The target is the 4Fe-4S ferredoxin iron-sulfur binding domain-containing protein of Desulfotomaculum nigrificans.

Target sequence: MSKFILFQDEKKCISCRSCQVQCKVNKGLGVGPKPNQIIEVGPVEVNGRLKANYVFLSCFHCDNPWCIAACPNGAIQKREEDGVIFIDQDRCAGCKSCIMACPWSAPQWDARKGKAVKCDLCKDRIDAGLKPACVTACPTNSLRLVRTEDLPDTKRVRFVRELVARGVS

Starting antibody Fv, with heavy (HC) and light (LC) chains each numbered sequentially: VH: QVQLQQSGAELMNPGASVKISCKSTGYTSRIYLIEWVKQRPGHGLEWMGEIVPFLNLKNHNEKFKGKAIFTADASSNTAYMELSSLTSEDSAVYYCARQPVGSYATFAYWGQGTLVTVSA VL: DVLMTQTPLSLPVSLGDQASISCRSSQTVENKYGYNLLEWYLQKPGQSPKLLIYKGSDRASGVPDRVSGSGSGTDFTLKISRVEAEDLGVYYCFQGEDPPFTFGGGTKLEIK

Here is the predicted structure of the unmutated complex.
Amino acid sequence: MSKFILFQDEKKCISCRSCQVQCKVNKGLGVGPKPNQIIEVGPVEVNGRLKANYVFLSCFHCDNPWCIAACPNGAIQKREEDGVIFIDQDRCAGCKSCIMACPWSAPQWDARKGKAVKCDLCKDRIDAGLKPACVTACPTNSLRLVRTEDLPDTKRVRFVRELVARGVS
Amino acid sequence: QVQLQQSGAELMNPGASVKISCKSTGYTSRIYLIEWVKQRPGHGLEWMGEIVPFLNLKNHNEKFKGKAIFTADASSNTAYMELSSLTSEDSAVYYCARQPVGSYATFAYWGQGTLVTVSA
Amino acid sequence: DVLMTQTPLSLPVSLGDQASISCRSSQTVENKYGYNLLEWYLQKPGQSPKLLIYKGSDRASGVPDRVSGSGSGTDFTLKISRVEAEDLGVYYCFQGEDPPFTFGGGTKLEIK
């Protein structure tokens, strides 16, 4: 299966948020919706040392997506060739059900258009042989677009374990 | 609140396969991991592996790769472990367990255990 | 694999005694945030294990103050300040940092 995912090397992240800004510019978004976010964890004091990390959060493009099940108009679709989940803006009625259905609210509200918006892995850029806007914007190469077969399952499971530990449910 | 209910005890012939279920009830997060733990009499506890149901992600202890297959039905909040080619060494109690939300603990919620007995 | 060594294997006590159980790991169990992913479990006969301590020293909900964890890196200790009948059973330490996750061999806390 040739699924794409966004992978973050947290050690390289400098919290510049270029990934957030370029995603919004590429999608023509104003103030409010953030299809990806950098989440600051810490600083916390552990054994007399301060520790902080920055976690990149965006849509996981799930195998069994709650957002598709919640959409009454069939606006949220999954591409067969790579598993990318996107919102067909023409079909979106603005009911917000997908936002409420996603455990970390990956779909976001675009108040200007009255419609939901979410990360689609920049499918138009990928189809043209380009990298996602967030990956291109990352100055330290912390973010990468990878195929699932190229990333060990242990790293992906560790990422999920960290989300649960931080209270994402 | 989260409760884990496992399927009942199994008496199996050597060479057979058995599938153990673990159903989550109560508060049911959509983001969670199910851990599998083996306990043979007199041998303590062994971590067998884990599954993330909504992504179908798995991580095995290498000792059990090929012996145990993890699957899940995320819509019913049920995880499964299938043990194949059973031998007397597979006779044990098998637990499922879950991590608590908001904590760095691994096993806060435990199933009641499923005894598997493989006849000689 | 991270080897978890518990001592003693058996710890006979009288009620009201202080009990101390040691757990050593073959490598650090500190995660990238500086947390020690060392946990303690109690298993009573016929029951599932019960979480007592996580992150080396944090008590799980419902665990009395007389049960405490300490240590860092590779050396960890579980202490029970005044043993009660409900504290009897087998104690396991566990590391959750480096897969495959591993348990200690267990320490049986029992009446003299």
């Amino acid at each position: 299966m040739s699924k794409f995912i966004l992978f973050q090397d947290e050690k390289k992240c400098i919290s510049c948020r270029s990934c957030q800004v370029q995603c919004k510019v590429n999608k023509g978004l104003g103030v409010g919706p953030k299809p990806n976010q950098i989440i600051e964890v810490g600083p916390v004091e552990v054994n007399g040392r301060l520790k902080a990390n920055y976690v990149f959060l965006s849509c996981f493009h799930c195998d069994n997506p709650w957002c598709i099940a919640a959409c009454p108009n069939g606006a949220i679709q999954k591409r067969e060739e790579d598993g990318v989940i996107f919102i067909d803006q023409d079909r979106c009625a603005g009911c917000k059900s997908c936002i409420m259905a996603c455990p970390w609210s990956a779909p976001q509200w675009d108040a200007r258009k009255g419609k939901a918006v979410k990360c689609d892995l920049c499918k138009d850029r990928i189809d043209a042989g380009l990298k996602p806007a967030c990956v291109t914007a990352c100055p330290t190469n912390s973010l990468r677009l990878v195929r699932t077969e190229d990333l060990p399952d242990t790293k992906r499971v560790r990422f999920v374990r960290e989300l649960v530990a931080r209270g994402v449910s | 609140q989260v409760q884990l209910q496992q399927s009942g005890a199994e008496l199996m012939n050597p060479g057979a396969s058995v599938k153990i279920s673990c159903k989550s009830t109560g508060y049911t997060s959509r983001i969670y991991l199910i851990e599998w733990v083996k306990q043979r009499p007199g041998h303590g506890l062994e971590w067998m592996g884990e599954i993330v149901p909504f992504l179908n992600l798995k991580n095995h202890n290498e000792k059990f790769k090929g012996k145990a297959i993890f699957t899940a039905d995320a819509s019913s909040n049920t995880a499964y472990m299938e043990l194949s080619s059973l031998t007397s060494e597979d006779s044990a109690v098998y637990y499922c367990a879950r991590q608590p939300v908001g904590s760095y603990a691994t096993f806060a919620y435990w199933g009641q255990g499923t005894l598997v007995t493989v006849s000689a | 694999d991270v080897l978890m060594t518990q001592t003693p294997l058996s710890l006979p006590v009288s009620l009201g005694d202080q009990a101390s159980i040691s757990c050593r790991s073959s490598q650090t169990v500190e995660n990238k945030y500086g947390y020690n992913l060392l946990e303690w479990y109690l298993q009573k006969p016929g029951q599932s294990p019960k979480l007592l301590i996580y992150k080396g020293s944090d008590r799980a909900s419902g665990v009395p103050d007389r049960v405490s964890g300490s240590g860092s890196g590779t050396d960890f200790t579980l202490k029970i300040s005044r043993v009660e009948a409900e504290d009897l059973g087998v104690y396991y330490c566990f590391q959750g940092e480096d897969p495959p996750f591993t348990f200690g061999g267990g320490t049986k806390l029992e009446i003299k």

All structures and binding outcomes here come from computation, not measurement.

What does HC Ser103Val do in CDR-H3? Predicted affinity is about the same. Both residues hydrogen-bond to target Ala165 backbone to backbone, which needs no particular side chain. The starting design remains the baseline.

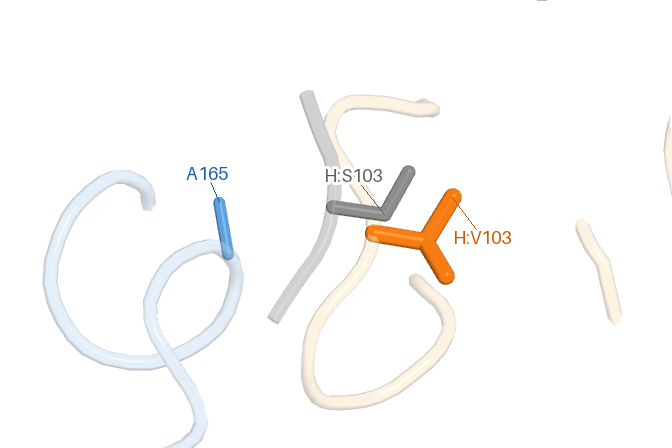
HC Ser103Val beside Ala165, with the old side chain gray, the new one orange and target residues blue. Throughout, dashed lines are the polar contacts of just the one model drawn; the text goes by what most predictions agree on, which may be fewer bonds.

How does HC Ile31Leu fare in CDR-H1? It is about as likely to bind, by the model, and is not kept. Leucine still touches target Trp104 and Ser169 but trades Pro103 and Val168 for Val160, Leu163 and Val164, apparently an even exchange of nonpolar contacts.

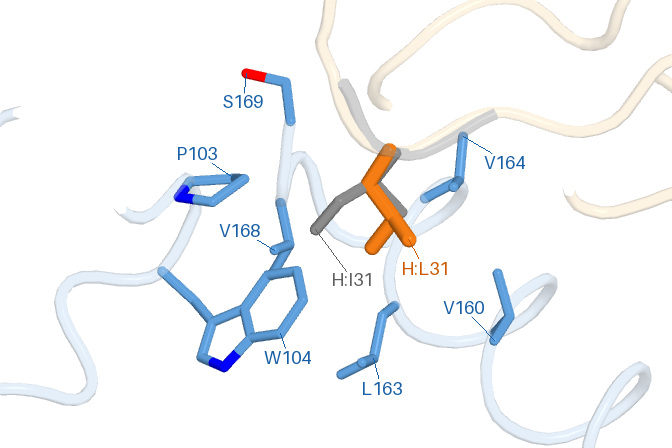
HC Ile31Leu among target Pro103, Trp104, Val160, Leu163, Val164, Val168 and Ser169.

What about HC Asn56Thr in CDR-H2? Predicted affinity hardly moves. Asparagine only grazes target Asp63, whereas threonine hydrogen-bonds to it, perhaps gaining little over a bond to water. The baseline stands.

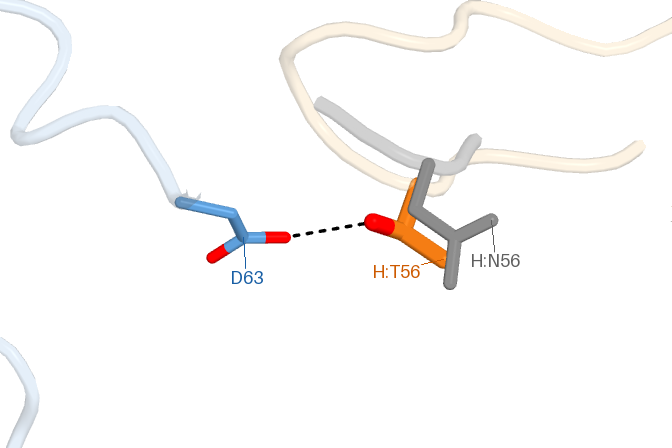
HC Asn56Thr beside target Asp63.

What follows from HC Phe54Leu, in the same loop? This variant is a much better predicted binder and becomes the baseline. Phenylalanine lies against target Phe60, Cys62, Trp66, Trp104 and Val160. Leucine gives up Phe60 and Val160, reaches Pro103 and gains a backbone hydrogen bond with Asn64. HC Arg30 also gains bonds to target Trp66 and Met100. Leucine may let the loop settle close enough for the backbones to pair.

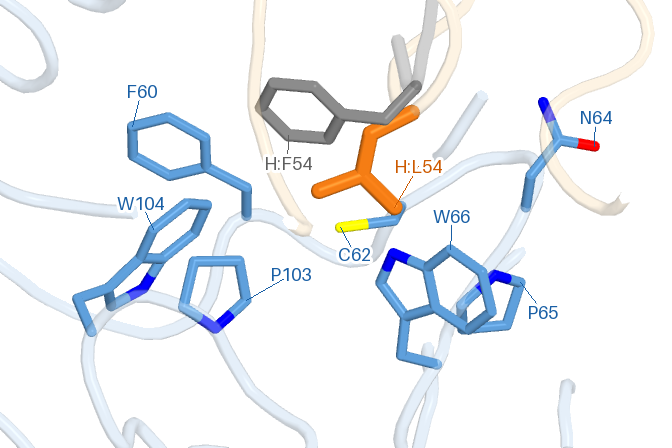
HC Phe54Leu with target Phe60, Cys62, Asn64, Trp66, Pro103 and Trp104.

How does CDR-H3 respond to HC Gly102Phe? Predicted affinity is lower, so glycine stays. The backbone bond with target Val164 survives and the ring adds contact with Arg166 and Gly167, but HC Arg30 loses Pro103 and Ser169. A side chain here may shift how the neighboring loops sit.

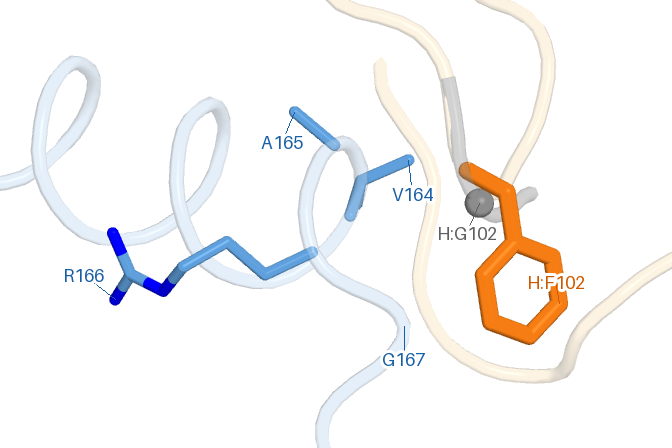
HC Gly102Phe near target Val164, Arg166 and Gly167.

What happens with HC Leu54Tyr + Gly102Asn? The pair is far less likely to bind, by the model, and is dropped. Tyrosine retains target Trp66, Pro103 and Trp104 but loses Cys62 and the backbone bond with Asn64. Asparagine keeps glycine's bond with Val164. This variant alone cannot divide the blame.

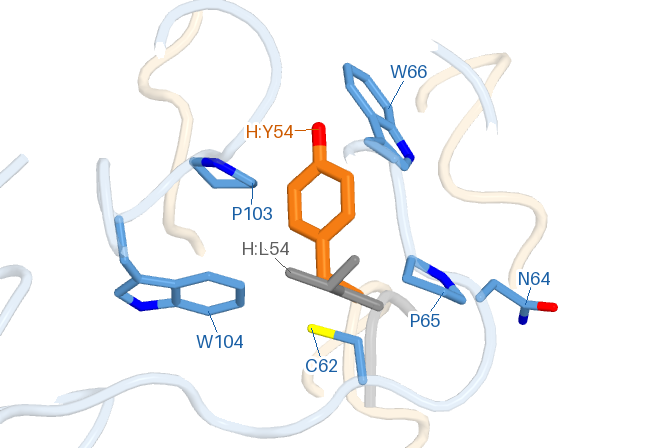
HC Leu54Tyr near target Cys62, Asn64, Trp66, Pro103 and Trp104.

What is the effect of HC Asn56Asp? Predicted affinity is higher, and the change joins the baseline. Both residues rest against target Asp63, but aspartate brings two negative charges together, and LC Tyr33 loses its bond to target Arg166. These contacts do not explain the gain. In this baseline, the HC Leu54 backbone bonds with both Asp63 and Asn64.

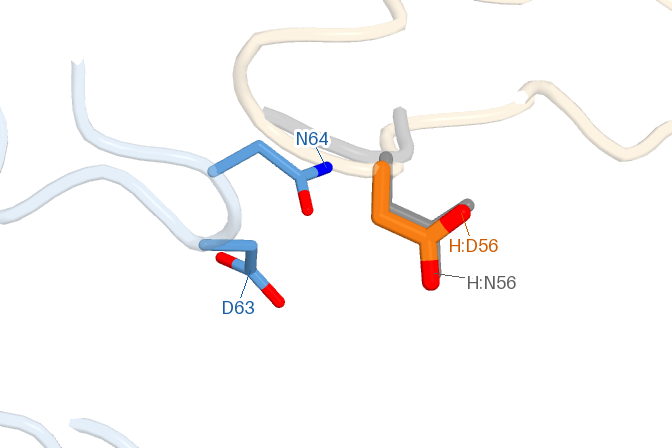
HC Asn56Asp beside target Asp63 and Asn64.

How does HC Tyr32Asn + LC Phe101Tyr compare? It is a much poorer predicted binder and is set aside. In CDR-H1, tyrosine skims target Val164, and asparagine reaches it and Val160 only lightly. In CDR-L3, the new tyrosine keeps phenylalanine's contact with target Arg161 and adds a hydrogen bond. Meanwhile HC Arg30 loses target Trp66, Cys102 and Pro103 contacts. Neither change can be singled out.

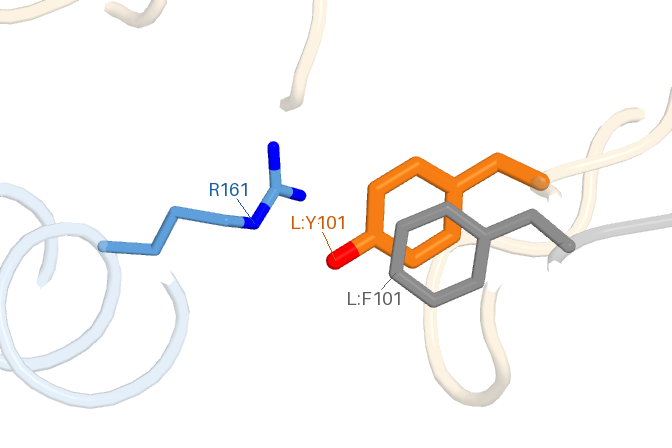
LC Phe101Tyr beside target Arg161.

What comes of HC Leu54Tyr + Ser103Val? Predicted affinity is far lower, and neither change is kept. Valine preserves the backbone bond with target Ala165. Tyrosine holds only Trp66, losing Cys62, Trp104 and the bonds with Asp63 and Asn64, which suggests a poorly seated CDR-H2.

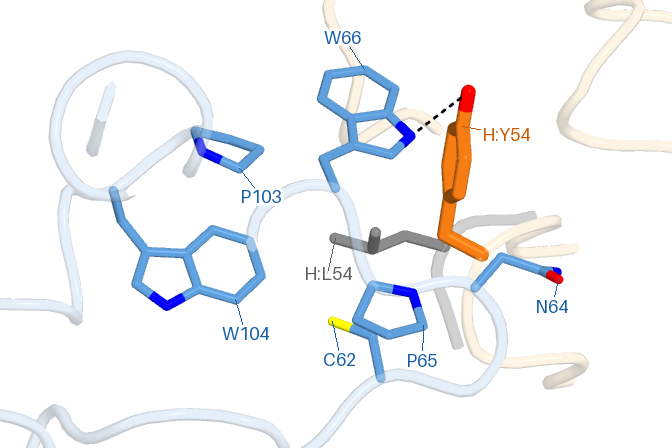
HC Leu54Tyr with target Cys62, Asn64, Trp66 and Trp104.

And HC Ser103Val alone, on the present baseline? By the model, it is much less likely to bind, so serine stays. The bond with target Ala165 persists, while HC Arg30 loses one to Ser169 and LC Tyr33 gains one to Arg166. That hardly accounts for the drop, but it shows that a change tolerated in one background can be costly in another.

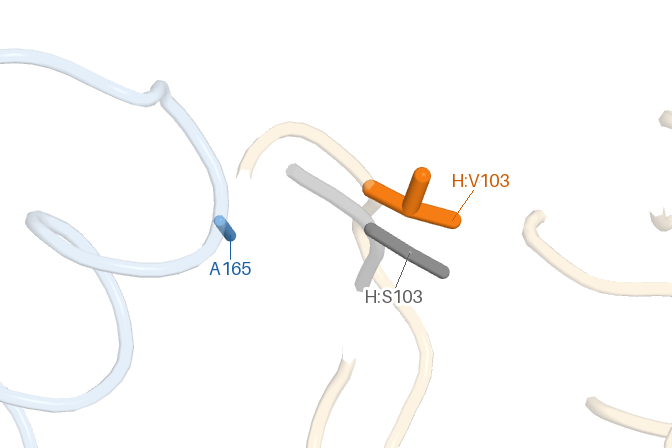
HC Ser103Val next to target Ala165.

What does restoring the original residue with HC Leu54Phe do? The result is a far poorer predicted binder, and leucine stays. The ring covers target Cys62, Trp66 and Trp104 and adds Pro103, but the backbone bonds with Asp63 and Asn64 disappear. Nonpolar contact seems not to make up for that pairing.

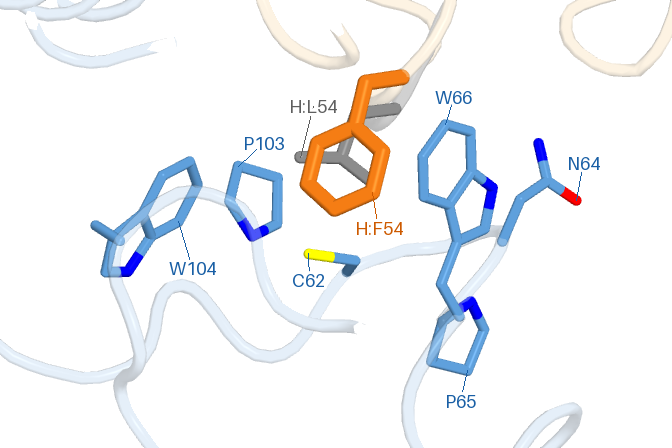
HC Leu54Phe among target Cys62, Asn64, Trp66, Pro103 and Trp104.

How does HC Gln99Met perform in CDR-H3? Predicted affinity is much lower, and the baseline holds. Glutamine touches target Val164 and hydrogen-bonds to the backbone of Arg161. Methionine lies along Arg161, Val164 and Ala165 but has no amide to make that bond, which probably helps position the loop on this helix.

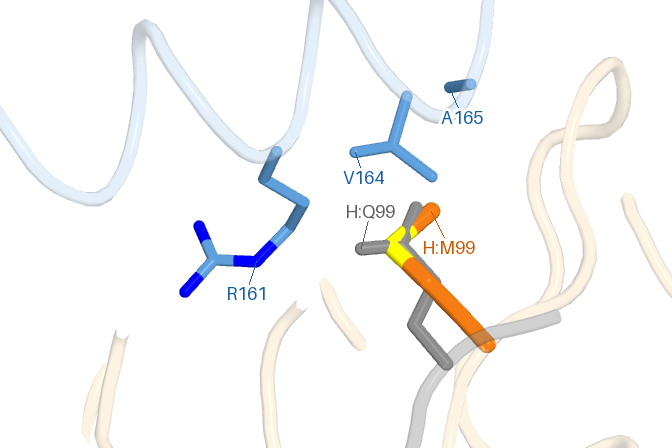
HC Gln99Met against target Arg161, Val164 and Ala165.

What does HC Leu54Tyr do by itself? The model makes this variant far less likely to bind, and it is discarded. Tyrosine touches target Trp66 and Pro103 but loses Cys62, Trp104 and the backbone bonds with Asp63 and Asn64. In these surroundings, a ring again appears to prevent pairing.

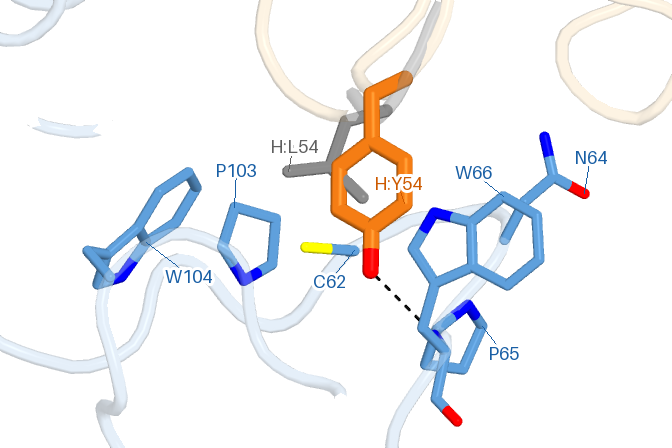
HC Leu54Tyr beside target Cys62, Asn64, Trp66, Pro103 and Trp104.

What about HC Gly102Asn by itself? It is a much poorer predicted binder, so glycine remains. Asparagine keeps the bond with target Val164 and adds one to the Gly167 backbone, yet HC Arg30 loses contacts with Cys102, Pro103 and Ser169. As with phenylalanine here, a local gain comes with losses nearby, suggesting that glycine's small size or flexibility matters.

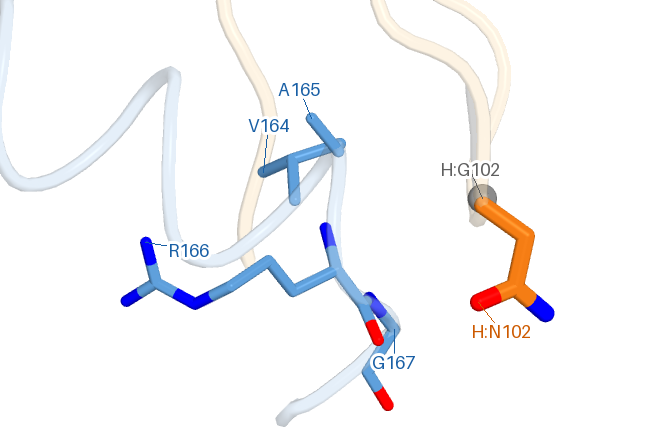
HC Gly102Asn near target Val164 and Gly167.

Where does HC Thr106Gly in CDR-H3 lead? Predicted affinity is far lower, and threonine is retained. It only brushes target Arg161, while glycine makes no lasting contact. So small a loss explains little, though threonine may support the loop's shape.

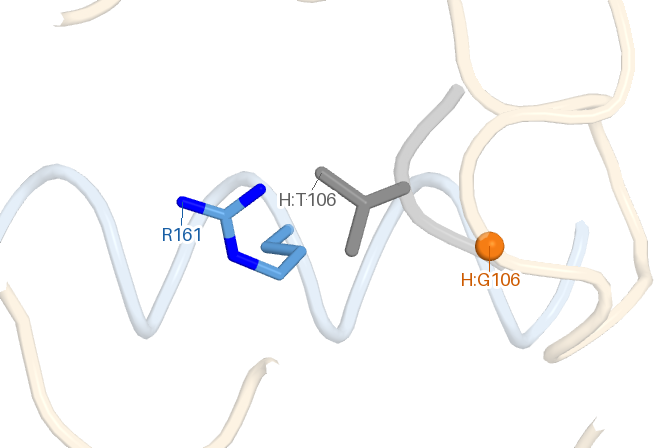
HC Thr106Gly near target Arg161.

How does HC Tyr32Lys + Leu54Tyr turn out? This variant is a better predicted binder and becomes the baseline. Where HC Tyr32 hardly reaches target Val164, lysine stretches along Pro103, Trp104, Val164 and Ser169 and hydrogen-bonds to the Pro103 backbone. HC Tyr54 now keeps the backbone bonds with target Asp63 and Asn64, contacts Cys62, Trp66, Pro103 and Trp104, and hydrogen-bonds to Trp104. HC Pro53 and Ala74 also meet target Trp66, although HC Arg30 loses hydrogen bonds.

Since HC Leu54Tyr alone sharply lowers predicted affinity, lysine makes the difference, perhaps by letting the ring seat properly. Lysine is untested alongside HC Leu54.

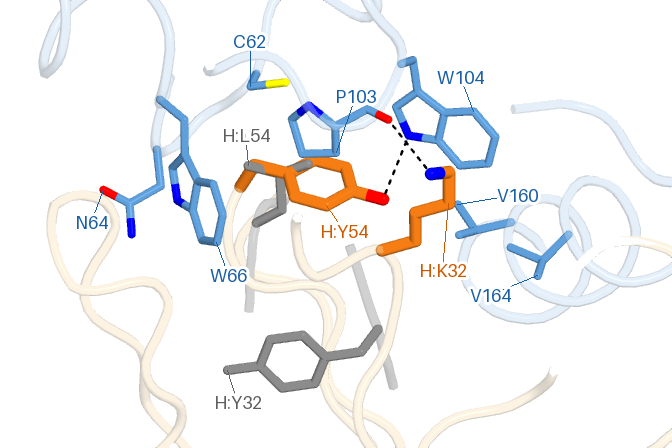
HC Tyr32Lys + Leu54Tyr with target Cys62, Asn64, Trp66, Pro103, Trp104 and Val164.

What does HC Lys32Ile do? It is less likely to bind, by the model, so lysine stays. Isoleucine still touches target Pro103, Trp104 and Val164, but loses Ser169 and cannot make lysine's bond to the Pro103 backbone. HC Tyr54 also loses its bond to target Trp104, supporting the idea that the two positions cooperate.

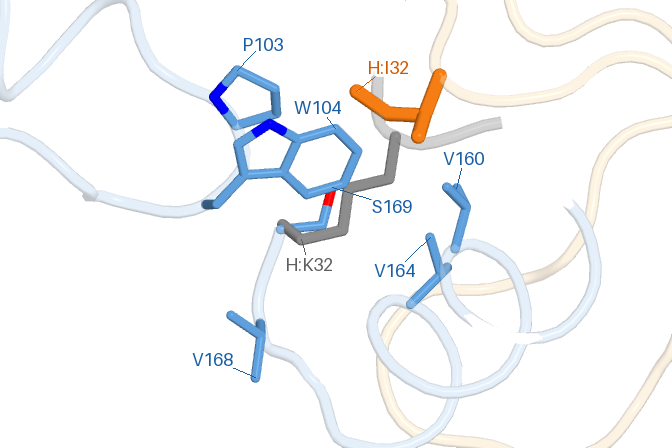
HC Lys32Ile among target Pro103, Trp104, Val164 and Ser169.

The best design carries HC Tyr32Lys + Phe54Tyr + Asn56Asp. It is a far better predicted binder than the start, with a confidently modelled interface.

Final sequence: VH: QVQLQQSGAELMNPGASVKISCKSTGYTSRIKLIEWVKQRPGHGLEWMGEIVPYLDLKNHNEKFKGKAIFTADASSNTAYMELSSLTSEDSAVYYCARQPVGSYATFAYWGQGTLVTVSA VL: DVLMTQTPLSLPVSLGDQASISCRSSQTVENKYGYNLLEWYLQKPGQSPKLLIYKGSDRASGVPDRVSGSGSGTDFTLKISRVEAEDLGVYYCFQGEDPPFTFGGGTKLEIK

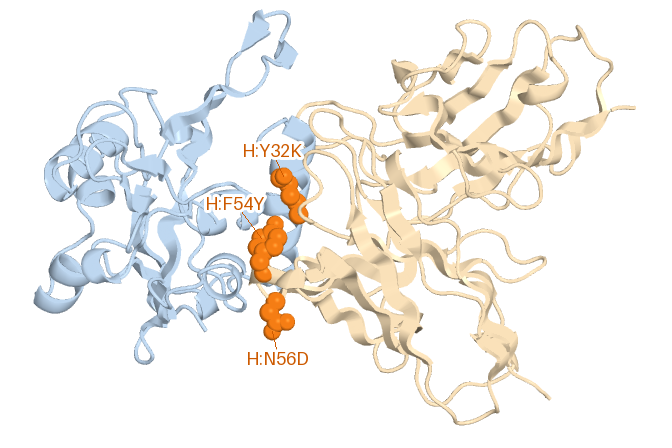
The final complex, with the target pale blue, the binder pale orange and side chains that differ from the start as orange spheres.

On the target surface formed by Cys62, Trp66, Pro103 and Trp104, the predictions favor an HC 54 residue that covers nonpolar groups while pairing its backbone with target Asp63 and Asn64. Leucine does this alongside HC Tyr32, and tyrosine does it alongside HC Lys32. At HC 32, they favor lysine's long chain and hydrogen-bonding tip over isoleucine. Aspartate is preferred at HC 56, for unclear reasons.

Along the target helix bearing Arg161, Val164 and Ala165, the predictions favor keeping the amide of HC Gln99, the compact HC Gly102 and the small polar HC Ser103 and Thr106. Salt bridges also join HC Glu50 to target Arg161, LC Glu97 to Arg158 and LC Lys32 to Glu162, though no variant tests them.

The predictions argue against a ring at HC 54 while HC 32 is tyrosine, added bulk at HC 102, and trading hydrogen bonds to the target's backbone for nonpolar contact.